Client: How does a nanobody grip a surface that mixes charged side chains, exposed backbone and small greasy patches? Each polar group it buries gives up water and needs a new partner. My target is mRNA-capping enzyme subunit beta from Nematocida, possibly just one domain of it.

Target sequence: MELEKTSEKNPHLIQILRKGLPDKLSSNMEIEIRFGTLMDKATQKRLSIKMLHPCIMERSDTLWFEASVTENDFTQMKKYFSTMFKDSEEKLIIDTLLKGIRRSEVREINGESVRVDPVIIKKKKLFFLDIFCPFSKYDMRISVCEEIVQKDTFGMQQVQGNIREKKRTTYTHPLFVVDVTEVNSGKESADIKYFTPSYEIEIEANNKTYEKDVFINIVNNSIDAIRQALKHR

Starting nanobody: DVQLQASGGGSVQAGGSLRLSCVASQNLTNRFILGWYRQVPGSQRERVALIKRASPVYAGSVEGRFTISRDNAKNSIYLQMNNLKPEDSAVYYCRAEYFKSYWGQGTQVTVSS

Predicted complex (target, then binder):
Amino acid sequence: MELEKTSEKNPHLIQILRKGLPDKLSSNMEIEIRFGTLMDKATQKRLSIKMLHPCIMERSDTLWFEASVTENDFTQMKKYFSTMFKDSEEKLIIDTLLKGIRRSEVREINGESVRVDPVIIKKKKLFFLDIFCPFSKYDMRISVCEEIVQKDTFGMQQVQGNIREKKRTTYTHPLFVVDVTEVNSGKESADIKYFTPSYEIEIEANNKTYEKDVFINIVNNSIDAIRQALKHR
Amino acid sequence: DVQLQASGGGSVQAGGSLRLSCVASQNLTNRFILGWYRQVPGSQRERVALIKRASPVYAGSVEGRFTISRDNAKNSIYLQMNNLKPEDSAVYYCRAEYFKSYWGQGTQVTVSS
Repeated sequence: MELEKTSEKNPHLIQILRKGLPDKLSSNMEIEIRFGTLMDKATQKRLSIKMLHPCIMERSDTLWFEASVTENDFTQMKKYFSTMFKDSEEKLIIDTLLKGIRRSEVREINGESVRVDPVIIKKKKLFFLDIFCPFSKYDMRISVCEEIVQKDTFGMQQVQGNIREKKRTTYTHPLFVVDVTEVNSGKESADIKYFTPSYEIEIEANNKTYEKDVFINIVNNSIDAIRQALKHR
Repeated sequence: DVQLQASGGGSVQAGGSLRLSCVASQNLTNRFILGWYRQVPGSQRERVALIKRASPVYAGSVEGRFTISRDNAKNSIYLQMNNLKPEDSAVYYCRAEYFKSYWGQGTQVTVSS
């Protein structure tokens, strides 16, 4: 995938991102772009303001970010990414969440998968930036998090809590990966019968090759990618 | 497919040290969960150490004595084993896990009292 040069697009956004993003990522950090909508608590709808260009939103108690896309858009965005990458990988991830701790298991989708030993992870949120994207159906959240594997991985055989079943397709580029995930959420039981489906599109930078200006270029191209993937048919 | 080749096993007296190495045929990105397991004949394979990114964790029986590390430039996983005990004798297997599990062929560690 060839990245378009960024110096001529969204100059104000680029300036703010250059100041707000980290210069370096530590080994435990991940930085990702999550597609979704900036929601207005008063209207319960996507923020409705007239802007001429994408802008970073100040943190506000009147807004929240809904990190999901519609099922139809998910399908179209998945098709778009599948045309841009030669290969993809799919996996089933079972997350059990309890009190800010995640027990994570990975299985192969094809039914012949060997159950992978669970790992218990705490995800610490360090920083986020919300970008309102006029002329686009979706907004973006840039998140920087730290993941820490917990010692309970070796002690605890079972963690009971809310279950998130994730069917994830991953498209890999040297500088980033695109995760396209269908999530079914339910209560922990012998059978996952109660689910709330959601559809998540995320771009995670390669931590080892992270450079701020490269990541800003990825962000800028992501705004255009949404428009390209979702052209009306 | 990722192929893993384990080495560094051998015989050592109690109190000694060994360093196991595991070389991968492909890039082990920070999205992999990397680990070392061990198996005594007739027993199930048990987890000894895991690392995701730079976050290591250990089984209680080896904590403080073993250190797992990774060198992404060399596509390698290491297990530094200090103050070895006879009960540490086993075949040690490295594991790399992302969309599925990949296992090394094993390397024998024998600790004599």

Consultant: Every structure and binding effect here comes from evaluating computer-built interfaces, with nothing measured. Numbering runs sequentially along each chain, with no antibody scheme, and substitutions are always in the binder.

Client: The opening round makes E97Q and F99N in CDR3. E97 only grazes the target's V116, while F99 rests on its E89 and K91. Any binding penalty?

Consultant: None; the prediction is a bonus, and this becomes the current lead. Q97 sits against the target's V116 and hydrogen-bonds to the D117 backbone, while N99 keeps the K91 contact. A neutral amide may suit the acidic D117's neighborhood better than glutamate, though either substitution could be responsible.

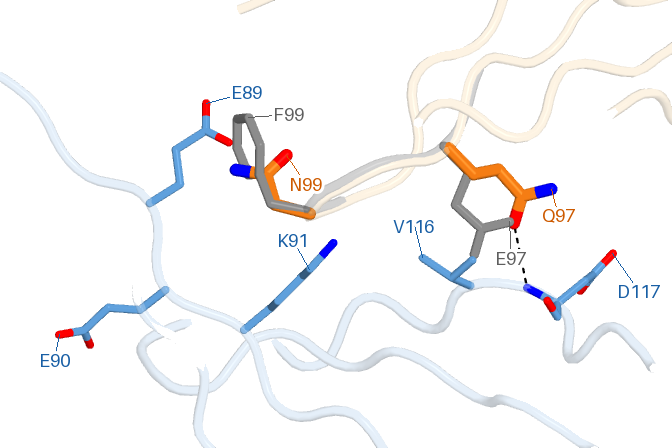
E97Q and F99N near the target's E89, K91, V116 and D117, with old side chains gray, new ones orange and target residues blue. In every panel, a dashed line is a polar contact in that particular model; the text goes by what most predictions agree on, which may be fewer bonds.

Client: Next come R53F and S55N in CDR2. R53 forms salt bridges with the target's E30, E147 and E204; S55 hydrogen-bonds to its N28 and V149. Would binding differ from the current lead's?

Consultant: Yes, it is predicted to be weaker. F53 lies against the target's S27, N28 and E30 but cannot pair with acids, and N55 trades its hydrogen bonds for contact with I148. Either loss could matter.

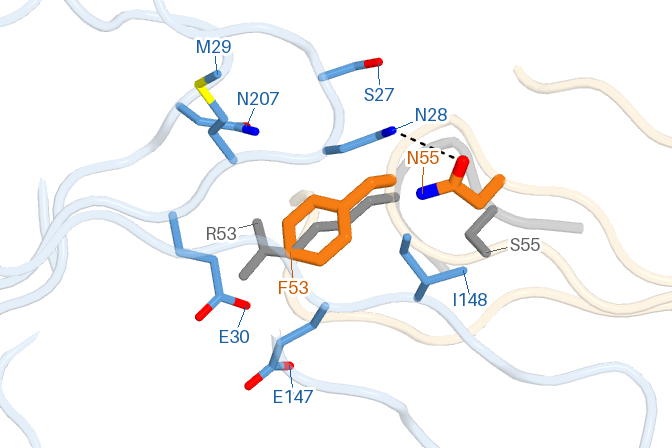
R53F and S55N beside the target's S27, N28, E30, E147 and I148.

Client: I33K in CDR1 comes with Q97N. I33 touches the target's V119, and Q97 bonds to its D117 backbone. In short, what is the expected effect?

Consultant: Expected to diminish binding greatly. No reliable bound arrangement emerges, so I can only infer that lysine brings charge to a nonpolar contact, or that the shorter asparagine cannot reach the backbone.

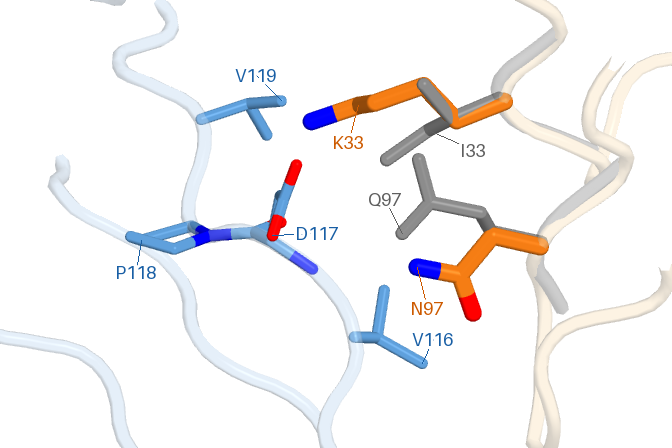
I33K and Q97N laid onto the earlier pose, near the target's V116, D117 and V119.

Client: CDR2's L50 leans on the target's F154, and the binder's N99 on the target's K91. Tell me what L50R with N99F does to affinity.

Consultant: Lowers it sharply in the prediction, leaving the binder's placement uncertain. Arginine may be a poor replacement in a hydrophobic contact, but the restored phenylalanine could contribute too.

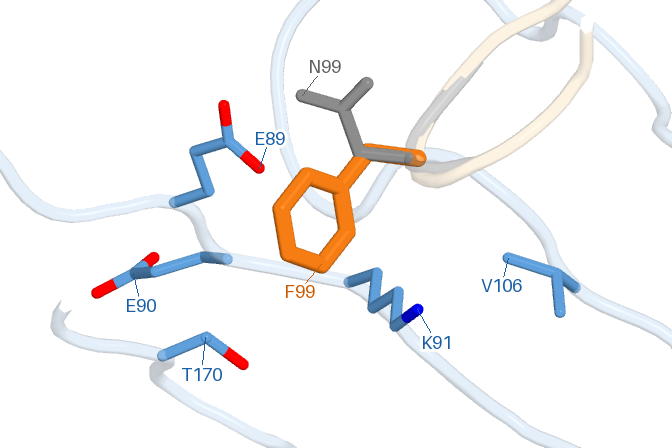
N99F laid onto the earlier pose, near the target's E89, E90 and K91.

Client: CDR1's R31 pairs with the target's D179 and E204; CDR3's Y98 just brushes its E89, K91, V106 and T170. Is R31H with Y98K at least as good as the current lead?

Consultant: No, predicted binding falls far short, without a trustworthy pose. Shorter, mostly uncharged histidine probably cannot keep those salt bridges, and lysine replaces an aromatic ring with a charge near the target's K91. The two effects cannot be separated.

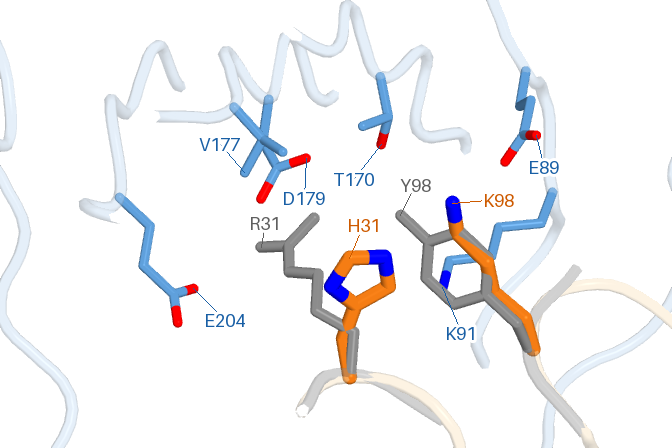
R31H and Y98K laid onto the earlier pose, near the target's E89, K91, D179 and E204.

Client: Now Q97H alone, where glutamine contacts the target's V116 and D117 backbone. Keep, cut, or indifferent?

Consultant: Cut; modelled binding worsens. H97 scarcely reaches the target's V106 and loses both contacts, while the binder's R95 loses a bond to the target's R115 backbone. Glutamine's flexible reach seems to fit better than a ring.

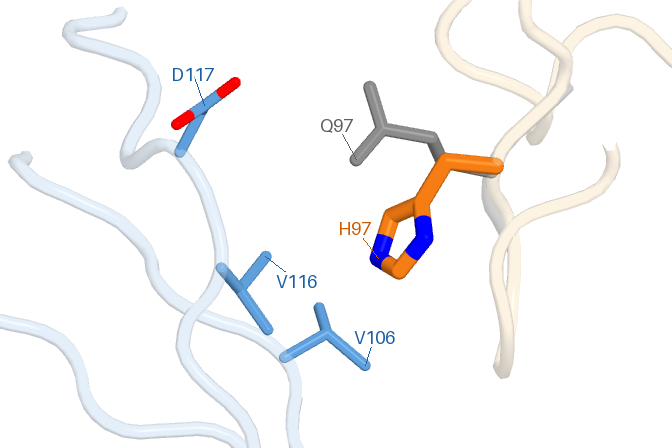
Q97H with the target's V106, V116 and D117.

Client: L50N and S55D change the leucine on the target's F154 and the serine bonded to its N28 and V149. Is there a penalty?

Consultant: Yes, a large predicted penalty, and no dependable pose. Asparagine plausibly weakens the greasy contact, while aspartate could be repelled by the target's nearby E147. Neither is tested alone.

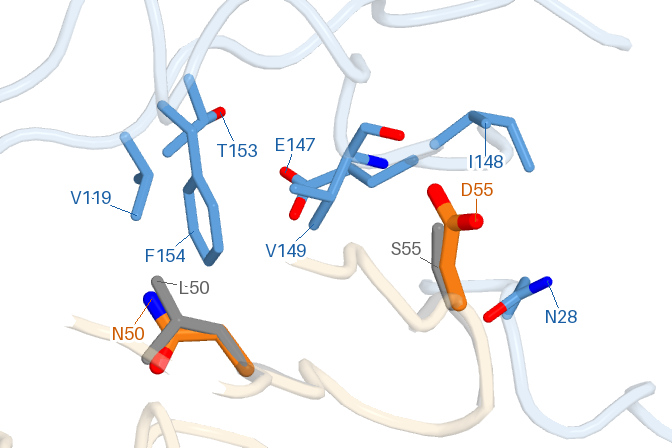
L50N and S55D laid onto the earlier pose, near the target's N28, E147, V149 and F154.

Client: CDR3's R95 has a salt bridge to the target's D117 and a hydrogen bond to its R115 backbone. Would R95E bind any differently?

Consultant: Yes, much more strongly by prediction, making it the current lead. E95 has no stable target contact. The binder's framework R47 gains backbone bonds to the target's D117 and P118 while losing one to T153. Perhaps removing a neighboring positive charge lets R47 settle better, but the contacts do not fully explain the gain.

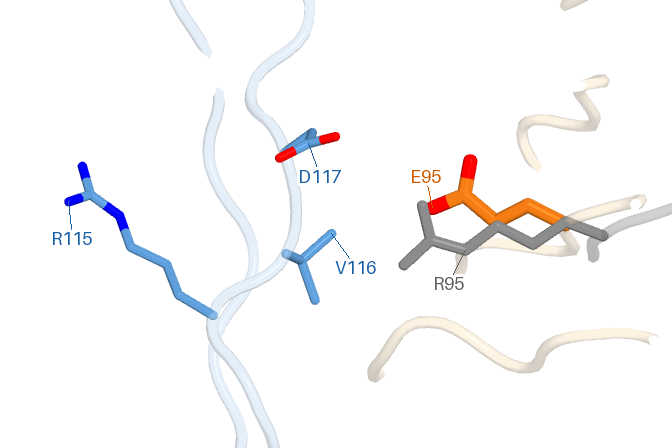
R95E beside the target's R115, V116 and D117.

Client: The binder's S55 now bonds through its backbone to the target's N28. What should I expect from S55K?

Consultant: Binding is expected to drop greatly. K55 presses on the target's N28 and I148 without that bond, and the binder's R47 and V57 both lose the target's F154. The long, charged side chain may shift the binder off that patch.

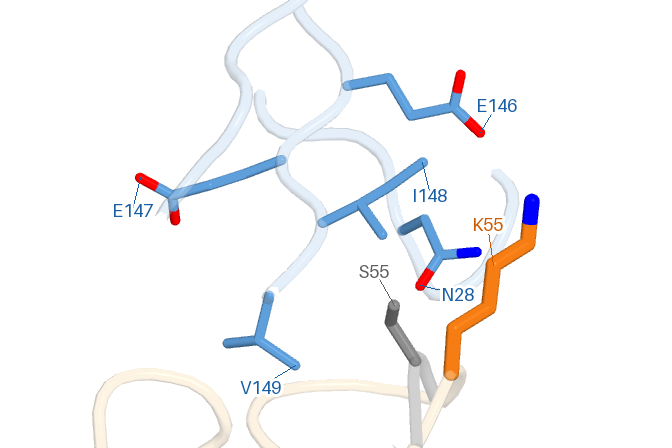
S55K near the target's N28, E147, I148 and V149.

Client: In CDR2, P56 has no lasting target contact, and V57 touches the target's V149 and F154. What do P56A and V57A together do to affinity?

Consultant: They raise predicted affinity, giving a new current lead. A56 still makes no steady contact, and A57 retains only the target's V149. Contacts alone do not explain this; removing proline's constraint or valine's bulk may let the loop seat better.

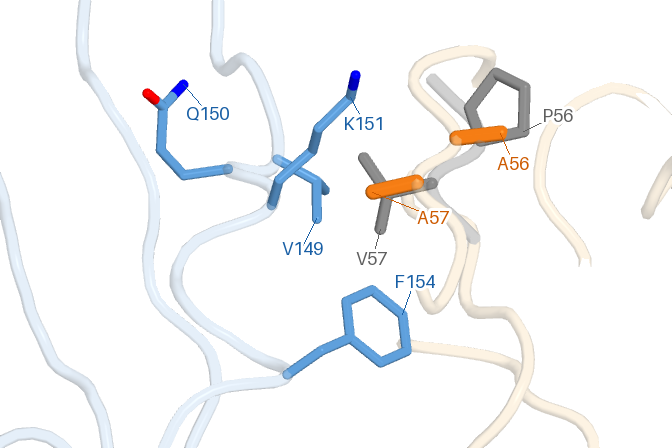
P56A and V57A near the target's V149, Q150, K151 and F154.

Client: CDR2's K52 pairs with the target's E147 but lies near its like-charged R102; the binder's S55 bonds to the target's N28 and V149. Does K52L with S55Q at least equal the current lead?

Consultant: Yes, it roughly matches it in predicted binding, so the lead stays. L52 nestles against the target's I121, E147 and V149, and Q55 bonds to the E147 and V149 backbones. These gains, with less charge repulsion, may offset the lost salt bridge and N28 bonds.

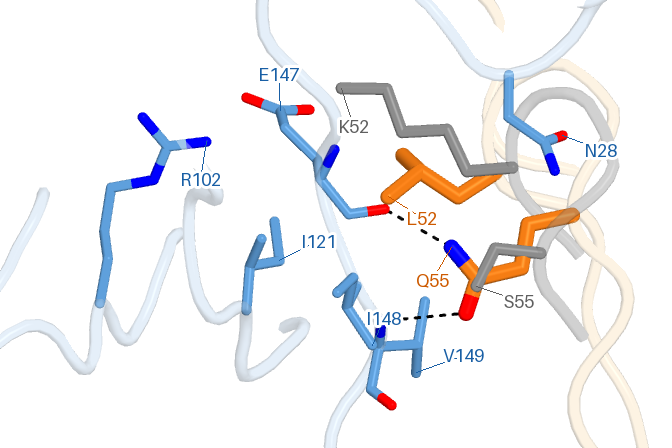
K52L and S55Q among the target's N28, R102, I121, E147 and V149.

Client: The binder's Y98 now lies against the target's E89 and hydrogen-bonds to it. Your call on Y98N?

Consultant: Cut; computed binding worsens greatly. N98 makes only glancing contact with the target's K91. The binder's N99 takes over E89, but its L50 loses the target's V119. Tyrosine's reach and broad ring appear hard to replace.

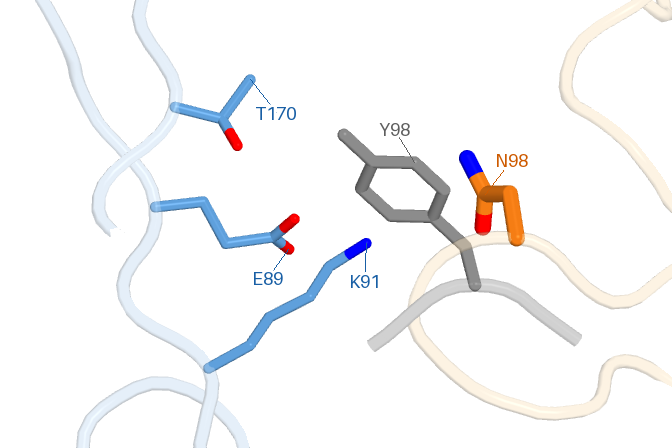
Y98N with the target's E89, K91 and T170.

Client: The binder's A57 touches the target's V149, and its N99 the target's K91. Any penalty from restoring both originals with A57V and N99F?

Consultant: Yes, a large one is predicted. V57 adds the target's Q150, K151 and F154, and F99 adds E89 and I109. Yet the binder loses its Y98 bond to E89, its R47 bond to D117 and its L50 contact with V119. Extra bulk at either position may displace better interactions.

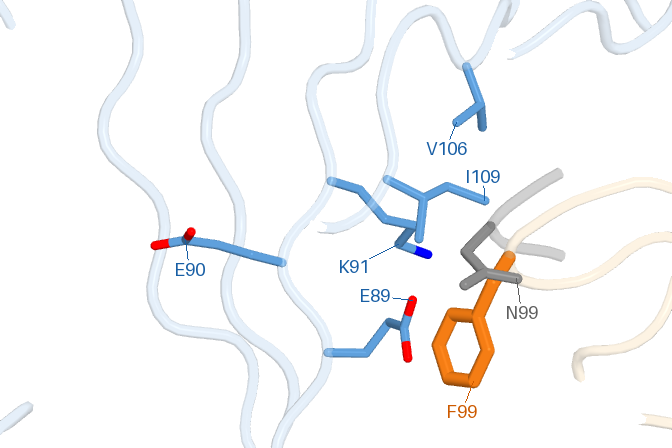
N99F near the target's E89, K91, V106 and I109.

Client: Would N99H alone, replacing the asparagine against the target's K91, change binding?

Consultant: Yes, it is predicted to be much weaker. H99 bonds to the target's E89 and touches I109, but the binder's Y98, R47 and L50 lose the same interactions as in the previous round. A ring here seems to compete with Y98 for E89.

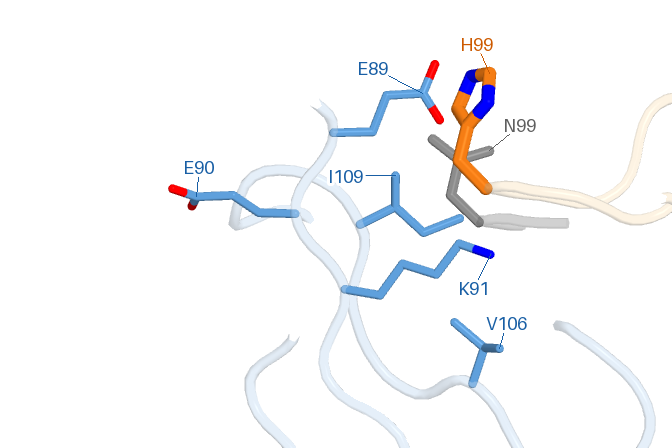
N99H near the target's E89, K91, V106 and I109.

Client: Which design is best overall?

Consultant: The one carrying P56A, V57A, R95E, E97Q and F99N. It is predicted to bind far better than the start, with a confidently modelled interface.

Final sequence: DVQLQASGGGSVQAGGSLRLSCVASQNLTNRFILGWYRQVPGSQRERVALIKRASAAYAGSVEGRFTISRDNAKNSIYLQMNNLKPEDSAVYYCEAQYNKSYWGQGTQVTVSS

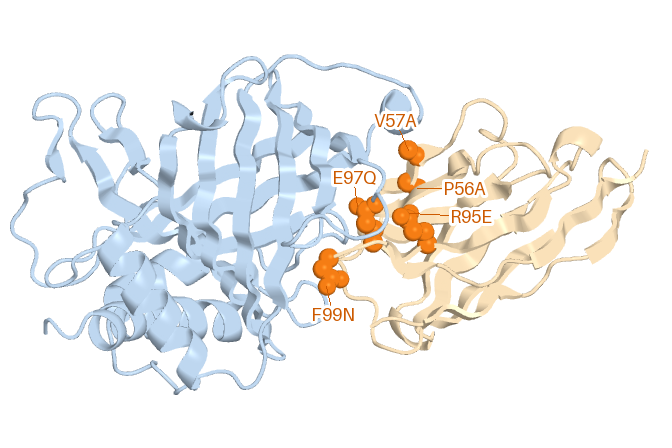
The final complex, with the target pale blue, the binder pale orange and side chains that differ from the start as orange spheres.

Client: What does this target want from a binder?

Consultant: The predictions favor arginines at binder positions 31 and 53, facing the target's acidic E30, D179 and E204, and hydrophobic I33 and L50 on its patch of V119, V149 and F154. That evidence comes from paired substitutions, as does the support for alanines at 56 and 57.

Single substitutions give firmer support to the binder's Q97 for bonding to target backbone, Y98 for reaching the target's E89, and a small amide at 99. Glutamate is favored over arginine at 95, with the binder's R47 holding the target's D117 and P118 backbone. Position 55 suits neutral, hydrogen-bonding serine, or glutamine when paired with L52.

The predictions argue against charge at 55, polar replacements at 33 and 50, and rings at 97 or 99, even where a larger side chain adds contacts of its own.